Antibody variants against a bacterial DUF7508 domain-containing protein

The target, a DUF7508 domain-containing protein: MSIRLDKEWSPLSDSERLPAQLGVFELGDHRGQILQVGYAGGRSQFGLRGAVAEAAQGLAAADRFRVEVTTAYLTRYRELLMAYVEDHGALPPANAPEPSLGRLTRG

The starting antibody Fv, with heavy (HC) and light (LC) chains each numbered sequentially: VH: QVQLQESGPGLVKPSETLSLTCTVSGFTDEKSMFHWVRQAPGKGLEWLGVIQNSGKTTYNTPFTSRLTISVDTSKNQFSLKLSSVTAADTAVYYCARSYNGAIDHWGQGTLVTVSS VL: EIVLTQSPDFQSVTPKEKVTITCRASQSVGTHLHWYQQKPDQSPKLLIKHATELVSGIPSRFSGSGSGTDFTLTINSLEAEDAATYYCQQSLTAPFTFGQGTKLEIK

Co-folded model of the target and the binder:
């Protein structure tokens, strides 16, 4: 069973319509390649809408997004990163290194 | 097909403002971005900044206090103003268009000399 | 800021030989790396986009490879008209930095 976020991509312009809810997101480029995995937690103003907008603001290659609404966002965030590392041998290009996530690199 | 052409004065005095305009013709869409890039004589390419059709700008860090890029959609033009110039700002200035990040169209370049 | 370092800075090459130019990014840019050719007194020209995609109208002797931090531009059989300076550039996140350039001369 895949733990991947296997949903259709939405154009980044649709992110303004995201609900102010907790969850995880992926940003993709124009080819559908994952650029960044992120989340909207309890400190995220406007939930997923705000988190996606903020992440895309610093990422010129971002073209599309997809989300999963969940209160288990930290668990799902780690699962999505681990799945990406399993598939690619490294973190997504735009993910910042975290000490606990440094062990996710396929090696 | 997209074409770009720079225009503006070739000579600017030190401490004054360098001002250039790029006229854009041909098809563009929401994935296009419009750049200014310069090249000092005998040196490499230096990215200055970008403007999107929305008017959103992003500047290279050394230029954030001196550089303004703006767009005039009614004339299909975008412009560069670089204040407080010195001899170090002498360069060929290119305007350019990127599509999905790749700069696929360049103007011919215009030499701007900063001299007394 | 993502720094792009090219190697070599300069190369004198015999016609018909294979030329390899490298570009190393200080952090991952995924496949958001492009190659340009600039002949004396001319504007740059896009050769390769997104690391590996040959631009229409560019001779097939040019190719690109790599992803992440290590990229290569290859000219399989050098022609006299390929004497130029070559630049890599990343478009993942602003500033959209260029490499310092690699100048090729014909022996």
């Amino acid at each position: 069973m895949s733990i991947r976020l296997d949903k259709e991509w939405s154009p980044l312009s649709d992110s303004e319509r995201l609900p102010a809810q907790l969850g995880v997101f992926e940003l993709g480029d124009h080819r559908g390649q994952i650029l960044q995995v992120g989340y909207a937690g309890g400190r995220s103003q406007f939930g997923l809408r705000g988190a996606v907008a903020e992440a895309a603001q610093g990422l010129a290659a971002a073209d599309r997004f997809r989300v999963e609404v969940t209160t288990a966002y930290l668990t799902r965030y780690r699962e999505l990163l681990m799945a990406y590392v399993e598939d690619h041998g490294a973190l997504p290009p735009a993910n910042a290194p975290e000490p606990s996530l440094g062990r996710l690199t396929r090696g | 097909q997209v074409q770009l052409q720079e225009s503006g004065p070739g000579l600017v005095k030190p401490s004054e403002t360098l001002s250039l305009t790029c006229t854009v013709s041909g098809f563009t869409d929401e994935k296009s971005m419009f750049h200014w890039v310069r090249q000092a004589p005998g040196k490499g390419l230096e990215w200055l900044g970008v403007i999107q059709n929305s008017g959103k700008t992003t500047y290279n860090t050394p230029f954030t206090s001196r550089l303004t890029i703006s767009v005039d959609t009614s004339k299909n033009q975008f412009s560069l103003k670089l204040s407080s110039v010195t001899a170090a700002d002498t360069a060929v200035y290119y305007c350019a268009r990127s599509y999905n990040g790749a700069i696929d169209h360049w103007g011919q370049g215009t030499l701007v000399t900063v001299s007394s | 800021e993502i720094v792009l370092t090219q190697s070599p800075d300069f190369q004198s090459v015999t016609p018909k030989e294979k030329v390899t130019i490298t570009c190393r990014a200080s952090q991952s840019v995924g496949t958001h790396l492009h190659w340009y050719q600039q002949k004396p007194d001319q504007s740059p020209k896009l050769l390769i986009k997104h690391a590996t995609e040959l631009v229409s109208g560019i001779p097939s002797r040019f190719s690109g490879s790599g992803s992440g931090t290590d990229f290569t531009l290859t000219i399989n059989s050098l022609e006299a008209e390929d004497a130029a300076t070559y630049y890599c550039q990343q478009s993942l996140t602003a500033p959209f930095t260029f490499g310092q350039g690699t100048k090729l001369e014909i022996k």

Every binding verdict here is a prediction drawn from a modelled interface, so structures and outcomes alike are computed, not measured.

Variant 1. LC Gly30 only grazes target Pro93. Is LC p.Gly30Tyr bad news for binding, with the starting design as the baseline? Prediction: Yes, binding suffers badly. The variant has no reliable modelled placement on the target. Perhaps the ring finds no room, or the loop needs the backbone freedom of glycine.

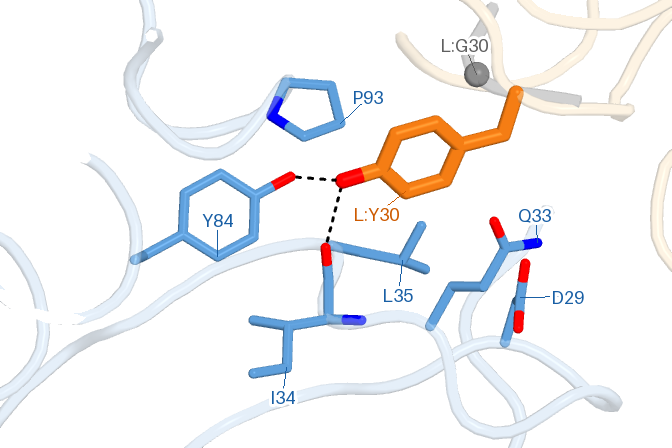
LC p.Gly30Tyr, with the old residue in gray, the new in orange, and target residues including Leu35, Tyr84 and Pro93 in blue. Each close-up shows one of several predicted models, with close polar atoms joined by dashes; the text counts only contacts that most of the models share.

Variant 2. HC Asn100, in CDR-H3, rests against target His30. What should we expect of HC p.Asn100Asp? Prediction: Binding is likely much impaired relative to the baseline. No dependable complex emerges. Aspartate keeps nearly the same shape, so the new charge or the loss of the amide's hydrogen-bond donor is the probable cause.

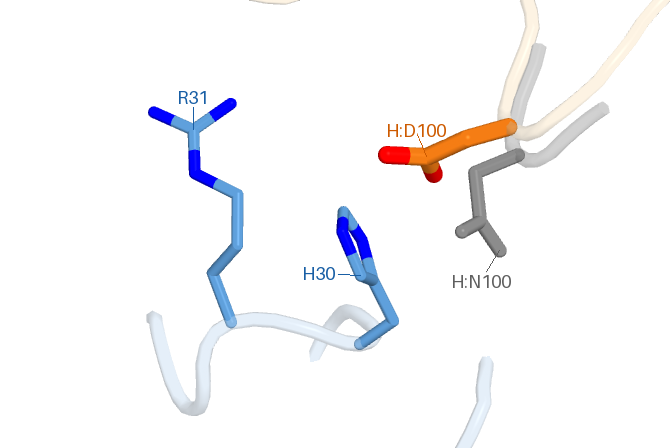
HC p.Asn100Asp beside target His30 and Arg31.

Variant 3. Were the binder to carry HC p.Asn100Ser, shortening that same neighbour of target His30, how would it fare? Prediction: Likely far worse than the baseline. The binding geometry is again uncertain. Since neutral serine also does poorly, charge alone cannot explain both results, and the site may need the reach and chemistry of asparagine together.

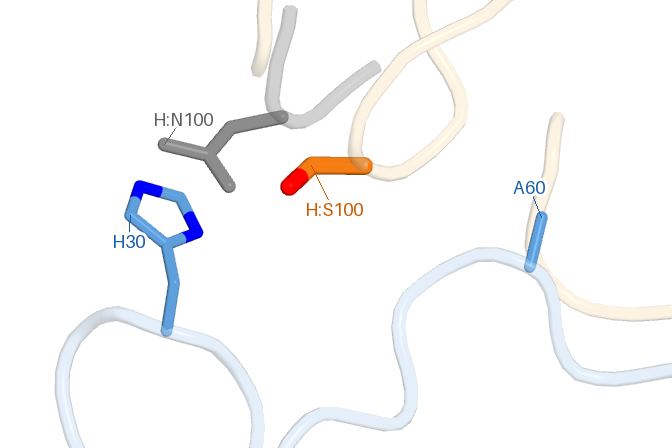
HC p.Asn100Ser with target His30 and Ala60.

Variant 4. LC Leu92, in CDR-L3, lies against target Leu59 and Pro93, while its backbone hydrogen-bonds to that of target Ala60 and Ala61. What does LC p.Leu92Phe do to the interaction? Prediction: It loosens it greatly. The new contacts cannot be assigned with confidence. A flat ring, though still hydrophobic, may fit poorly enough to pull the paired backbones apart.

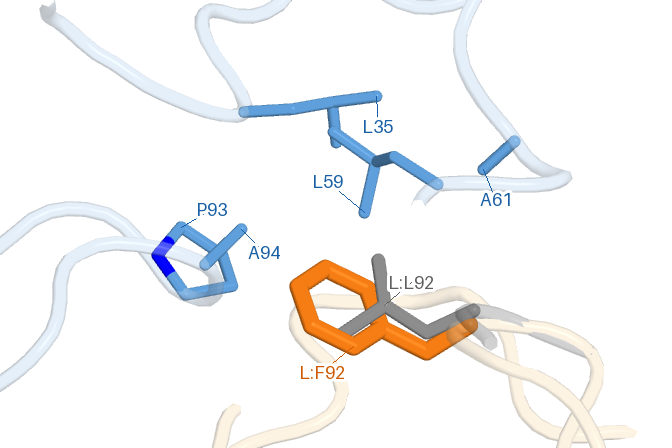
LC p.Leu92Phe laid onto the baseline pose, near target Leu59, Ala61 and Pro93.

Variant 5. LC Ser91 makes only glancing contact with target Ala60 and Ala61. Is LC p.Ser91Trp a gain, a loss or neutral for binding? Prediction: A large loss. No convincing bound arrangement is found. This position usually lies near the junction of the two antibody chains, where an indole could disturb the loops.

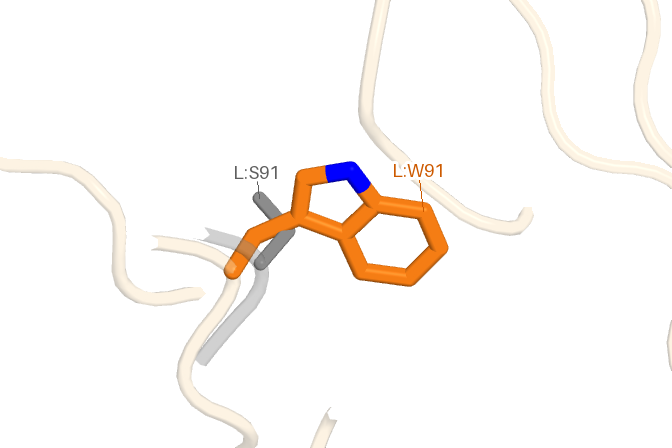
LC p.Ser91Trp laid onto the baseline pose, with no target residue close enough to draw.

Variant 6. Return to LC Leu92 and its contact with target Leu59 and Pro93. Would the antibody bind better or worse after LC p.Leu92Met? Prediction: Much worse. Its position on the target is unresolved. Methionine is flexible and close to leucine in size, which suggests that leucine's branched shape matters as well as its bulk.

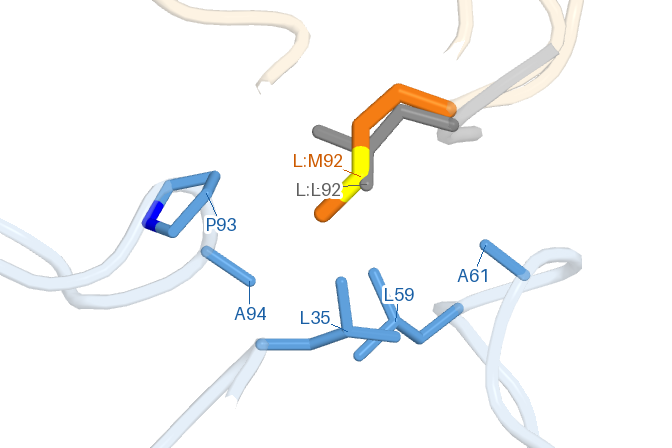
LC p.Leu92Met overlaid on the baseline pose, near target Leu35, Leu59 and Pro93.

Variant 7. Is LC p.Leu92Trp, which puts the largest side chain where leucine meets target Leu59 and Pro93, bad news for binding? Prediction: Yes, binding suffers severely. There is no trustworthy interface to inspect. Extra hydrophobic surface apparently cannot replace a matching shape.

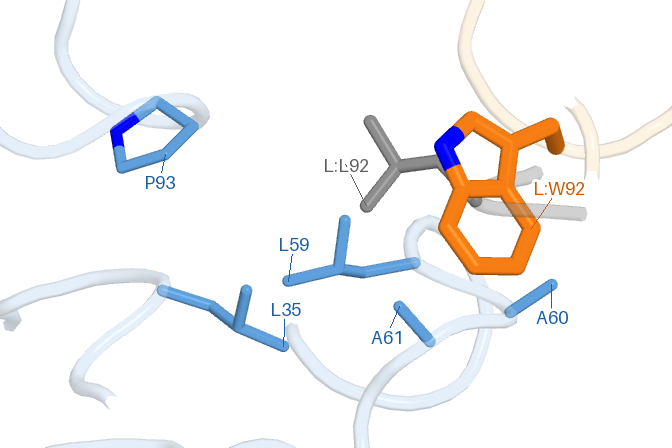
LC p.Leu92Trp with target Leu59, Ala60, Ala61 and Pro93.

Variant 8. LC His32, in CDR-L1, hydrogen-bonds to target Asp29 and sits against both it and target Ala61. What is the expected outcome of LC p.His32Trp? Prediction: Binding is likely far weaker than the baseline's. The model settles on no clear complex. Tryptophan can also donate a hydrogen bond, but its larger ring probably misplaces the donor or crowds the site.

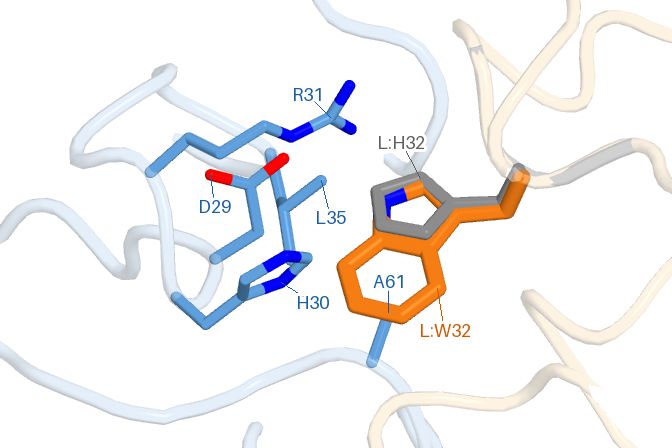
LC p.His32Trp laid onto the baseline pose, near target Asp29, Leu35 and Ala61.

Variant 9. HC Lys31, in CDR-H1, sits near another positive charge, target Arg64. How would a binder carrying HC p.Lys31Asn fare? Prediction: Likely far worse than the baseline. No credible pose results. Removing a repulsion would ordinarily help, so the contacts do not explain this outcome.

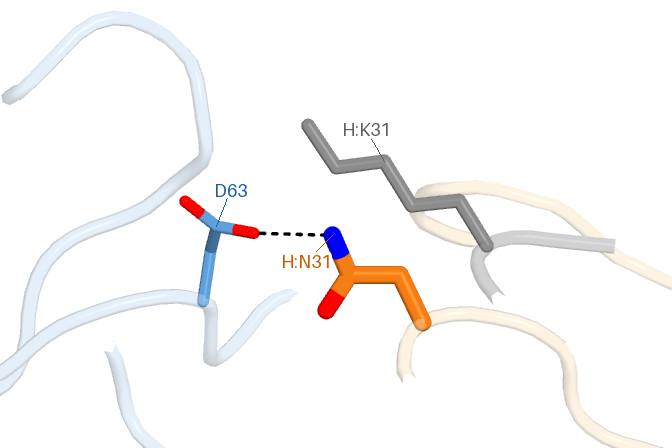
HC p.Lys31Asn with target Asp63.

Variant 10. LC Phe96, in CDR-L3, presses on target Ala60. What does LC p.Phe96Tyr do to the interaction? Prediction: It loosens it sharply. Tyrosine keeps that contact and hydrogen-bonds to the backbone of target Gly58 and Ala60. HC Met33, HC Lys56 and LC His32 also pick up packing with target Ala60, Gln57 and Leu35, respectively. However, LC Ser28 leaves target Pro93, LC Thr31 loses its hydrogen bond to target Arg31, and LC Leu92 loses its backbone bond to target Ala60. Accommodating the hydroxyl seems to shift the interface, at a cost the new contacts do not repay.

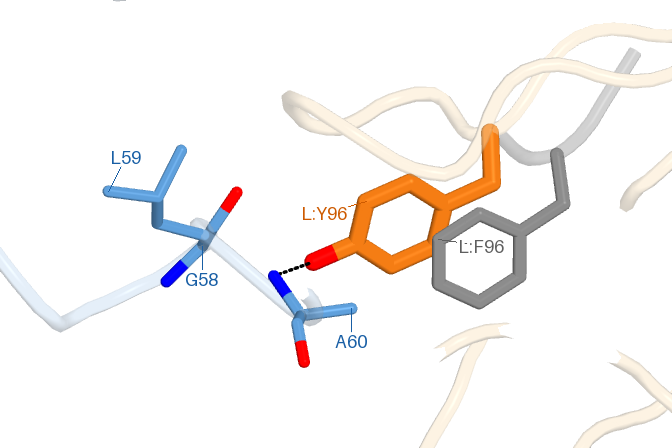
LC p.Phe96Tyr with target Gly58, Leu59 and Ala60.

Variant 11. LC p.Leu92Tyr replaces the leucine beside target Leu59 and Pro93 with a polar-tipped ring. Gain, loss or neutral? Prediction: A heavy loss. The binding mode is left in doubt. Three aromatics and methionine all fare poorly here, pointing to a close steric preference for leucine.

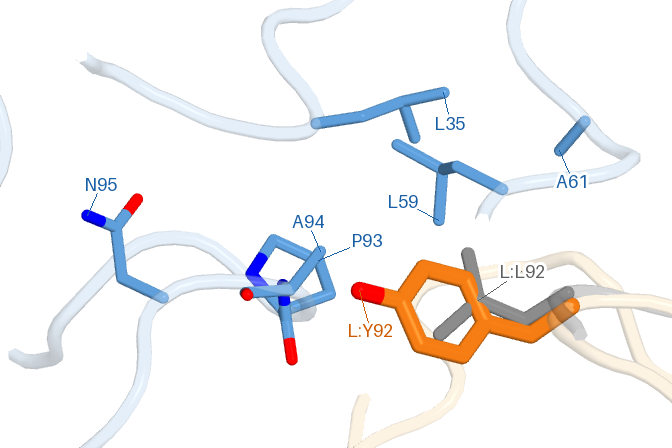
LC p.Leu92Tyr overlaid on the baseline pose, near target Leu59, Pro93 and Asn95.

Variant 12. LC Glu53, in CDR-L2, just brushes target Arg31. Would binding be better or worse after LC p.Glu53Trp? Prediction: Far worse. The variant cannot be placed reliably. Glutamate may offer a useful attraction to the arginine even at a distance, or tryptophan may be too bulky; so faint a contact cannot settle which.

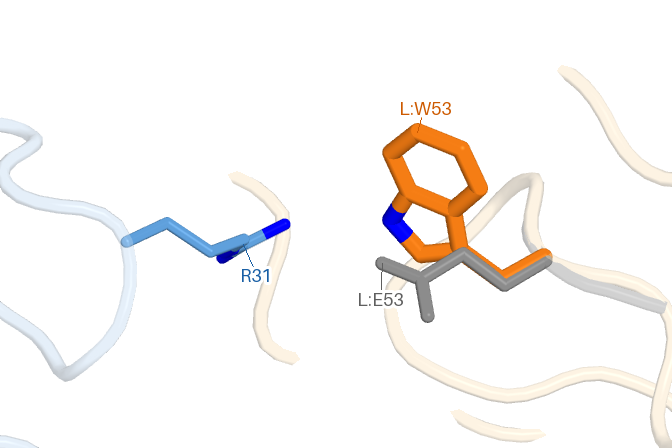
LC p.Glu53Trp laid onto the baseline pose, near target Arg31.

Variant 13. LC Thr31, in CDR-L1, hydrogen-bonds to target Arg31. Is LC p.Thr31Asp bad news for binding? Prediction: No, good news: binding improves. Aspartate forms a salt bridge with target Arg31 and a hydrogen bond to target Gln33, which probably outweigh the like charge of nearby target Asp29. Meanwhile, LC Thr93 trades its hydrogen bond to the backbone of target Gly58 for packing against target Leu59. This variant becomes the baseline.

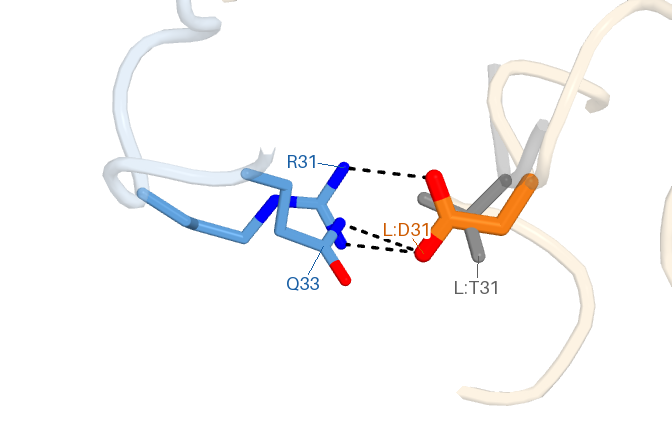
LC p.Thr31Asp with target Arg31 and Gln33.

Variant 14. LC Asp31 now engages target Arg31 and Gln33, close to target Asp29. Were the binder to carry LC p.Asp31Tyr, how would it fare? Prediction: Likely much worse than the baseline. Tyrosine lies against all three and hydrogen-bonds to target Asp29, but the salt bridge is gone, as is the packing of LC Thr93 against target Leu59. This patch appears to value a compact, complementary charge over broad contact. LC Asp31 stays.

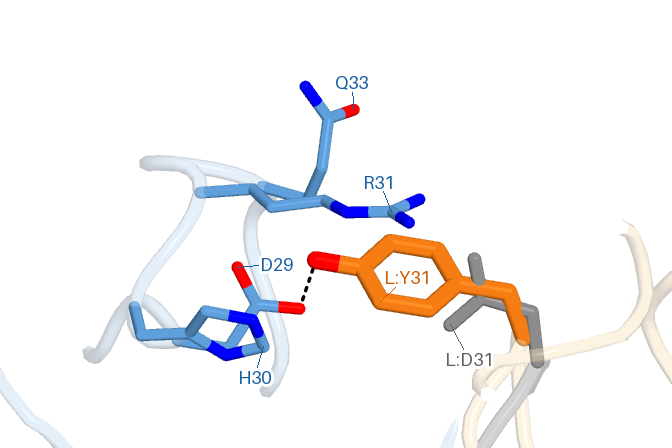
LC p.Asp31Tyr with target Asp29, His30, Arg31 and Gln33.

Variant 15. HC Asn53, in CDR-H2, has no lasting contact with the target. What does HC p.Asn53Leu do to the interaction? Prediction: Nothing notable; the interaction holds. Leucine finds no stable partner either, presumably why the switch from polar to hydrophobic matters so little. The change is not kept.

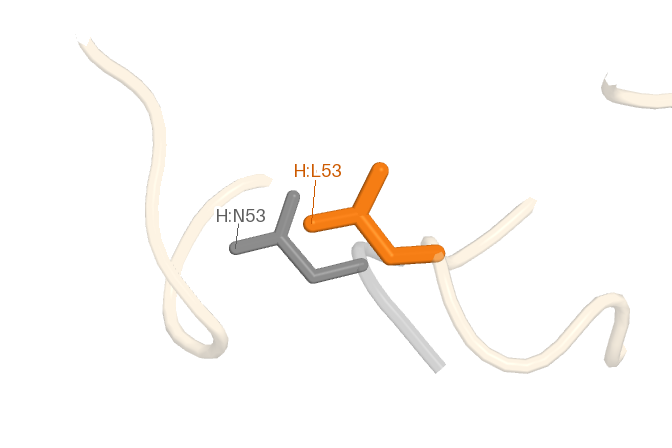
HC p.Asn53Leu, with no target residue near enough to show.

Variant 16. LC Ala94, in CDR-L3, does not consistently touch the target. Should we label LC p.Ala94Pro a gain, a loss or neutral? Prediction: A loss. Proline does reach target Ala60, but it also restricts the backbone and removes an amide hydrogen, which may cost more than the packing returns.

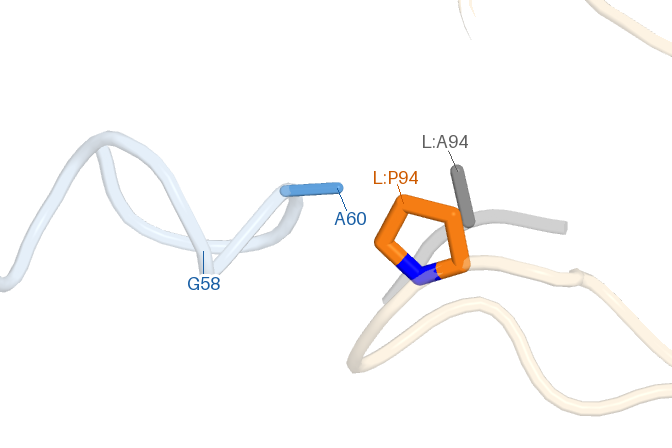
LC p.Ala94Pro with target Gly58 and Ala60.

Variant 17. Take the same unengaged LC Ala94. Would the antibody bind better or worse after LC p.Ala94Tyr? Prediction: Better. Tyrosine settles against target Ala60 and forms a backbone-to-backbone hydrogen bond with target Gly58, although LC Thr93 eases away from target Leu59. Because proline also reaches target Ala60, the benefit probably lies in combining packing with a backbone arrangement that permits the bond. The change joins LC Asp31 in the baseline.

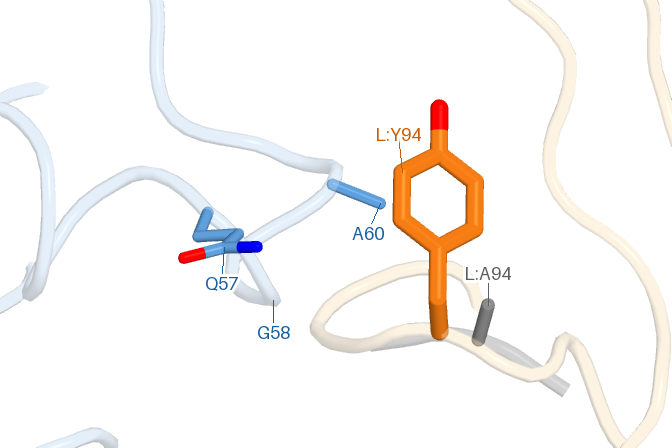
LC p.Ala94Tyr with target Gln57, Gly58 and Ala60.

Variant 18. LC Thr93 now only skims target Gly58, Leu59 and Ala60. What should we expect of LC p.Thr93Leu? Prediction: Binding is likely comparable to the baseline. Leucine packs against target Leu59, but that contact seems to add little, and threonine stays.

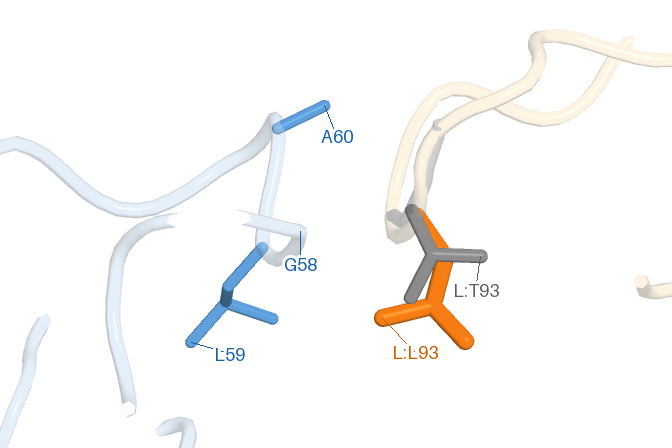
LC p.Thr93Leu with target Gly58, Leu59 and Ala60.

The best design overall carries LC p.Thr31Asp + LC p.Ala94Tyr and is predicted to bind far better than the start.

Its sequence: VH: QVQLQESGPGLVKPSETLSLTCTVSGFTDEKSMFHWVRQAPGKGLEWLGVIQNSGKTTYNTPFTSRLTISVDTSKNQFSLKLSSVTAADTAVYYCARSYNGAIDHWGQGTLVTVSS VL: EIVLTQSPDFQSVTPKEKVTITCRASQSVGDHLHWYQQKPDQSPKLLIKHATELVSGIPSRFSGSGSGTDFTLTINSLEAEDAATYYCQQSLTYPFTFGQGTKLEIK

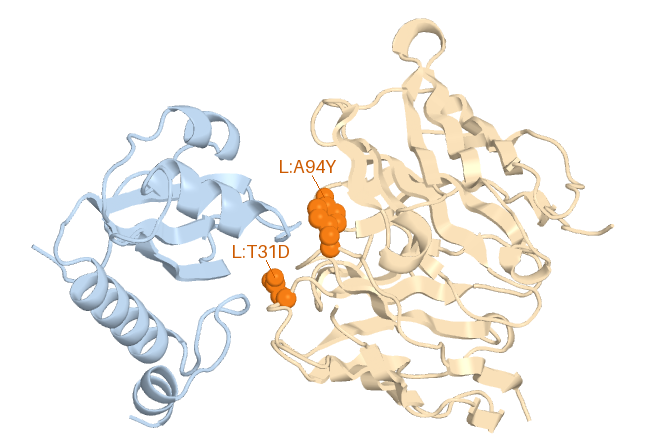
The whole final complex, with the target in pale blue, the binder in pale orange and the side chains that differ from the start as orange spheres.

What, then, does this target want from a binder? The predictions favor an interface carried mainly by the light chain, and the final complex is modelled with confidence. Along the target loop from Gly58 to Ala61, they favor backbone hydrogen bonds supported by well-fitted packing: branched LC Leu92 against target Leu59 and Pro93, and aromatic LC Tyr94 and LC Phe96 against target Ala60. LC Ser28 adds contact with target Pro93.

Around target Asp29, His30, Arg31 and Gln33, the predictions favor matched polar side chains. LC Asp31 supplies a short acid for the arginine and glutamine, LC His32 a hydrogen bond to the aspartate, and HC Asn100 a neutral amide beside the histidine, while LC His50 rests against target His30 and Arg31.

They disfavor the large aromatics tried at LC positions 30, 31, 32, 53 and 91, every tested replacement of LC Leu92 or HC Asn100, proline at LC 94, tyrosine at LC 96 and, for unclear reasons, asparagine at HC 31. Added contacts alone do not ensure better predicted binding: the favored changes add a complementary charge or a backbone bond while leaving the existing backbone pairing intact.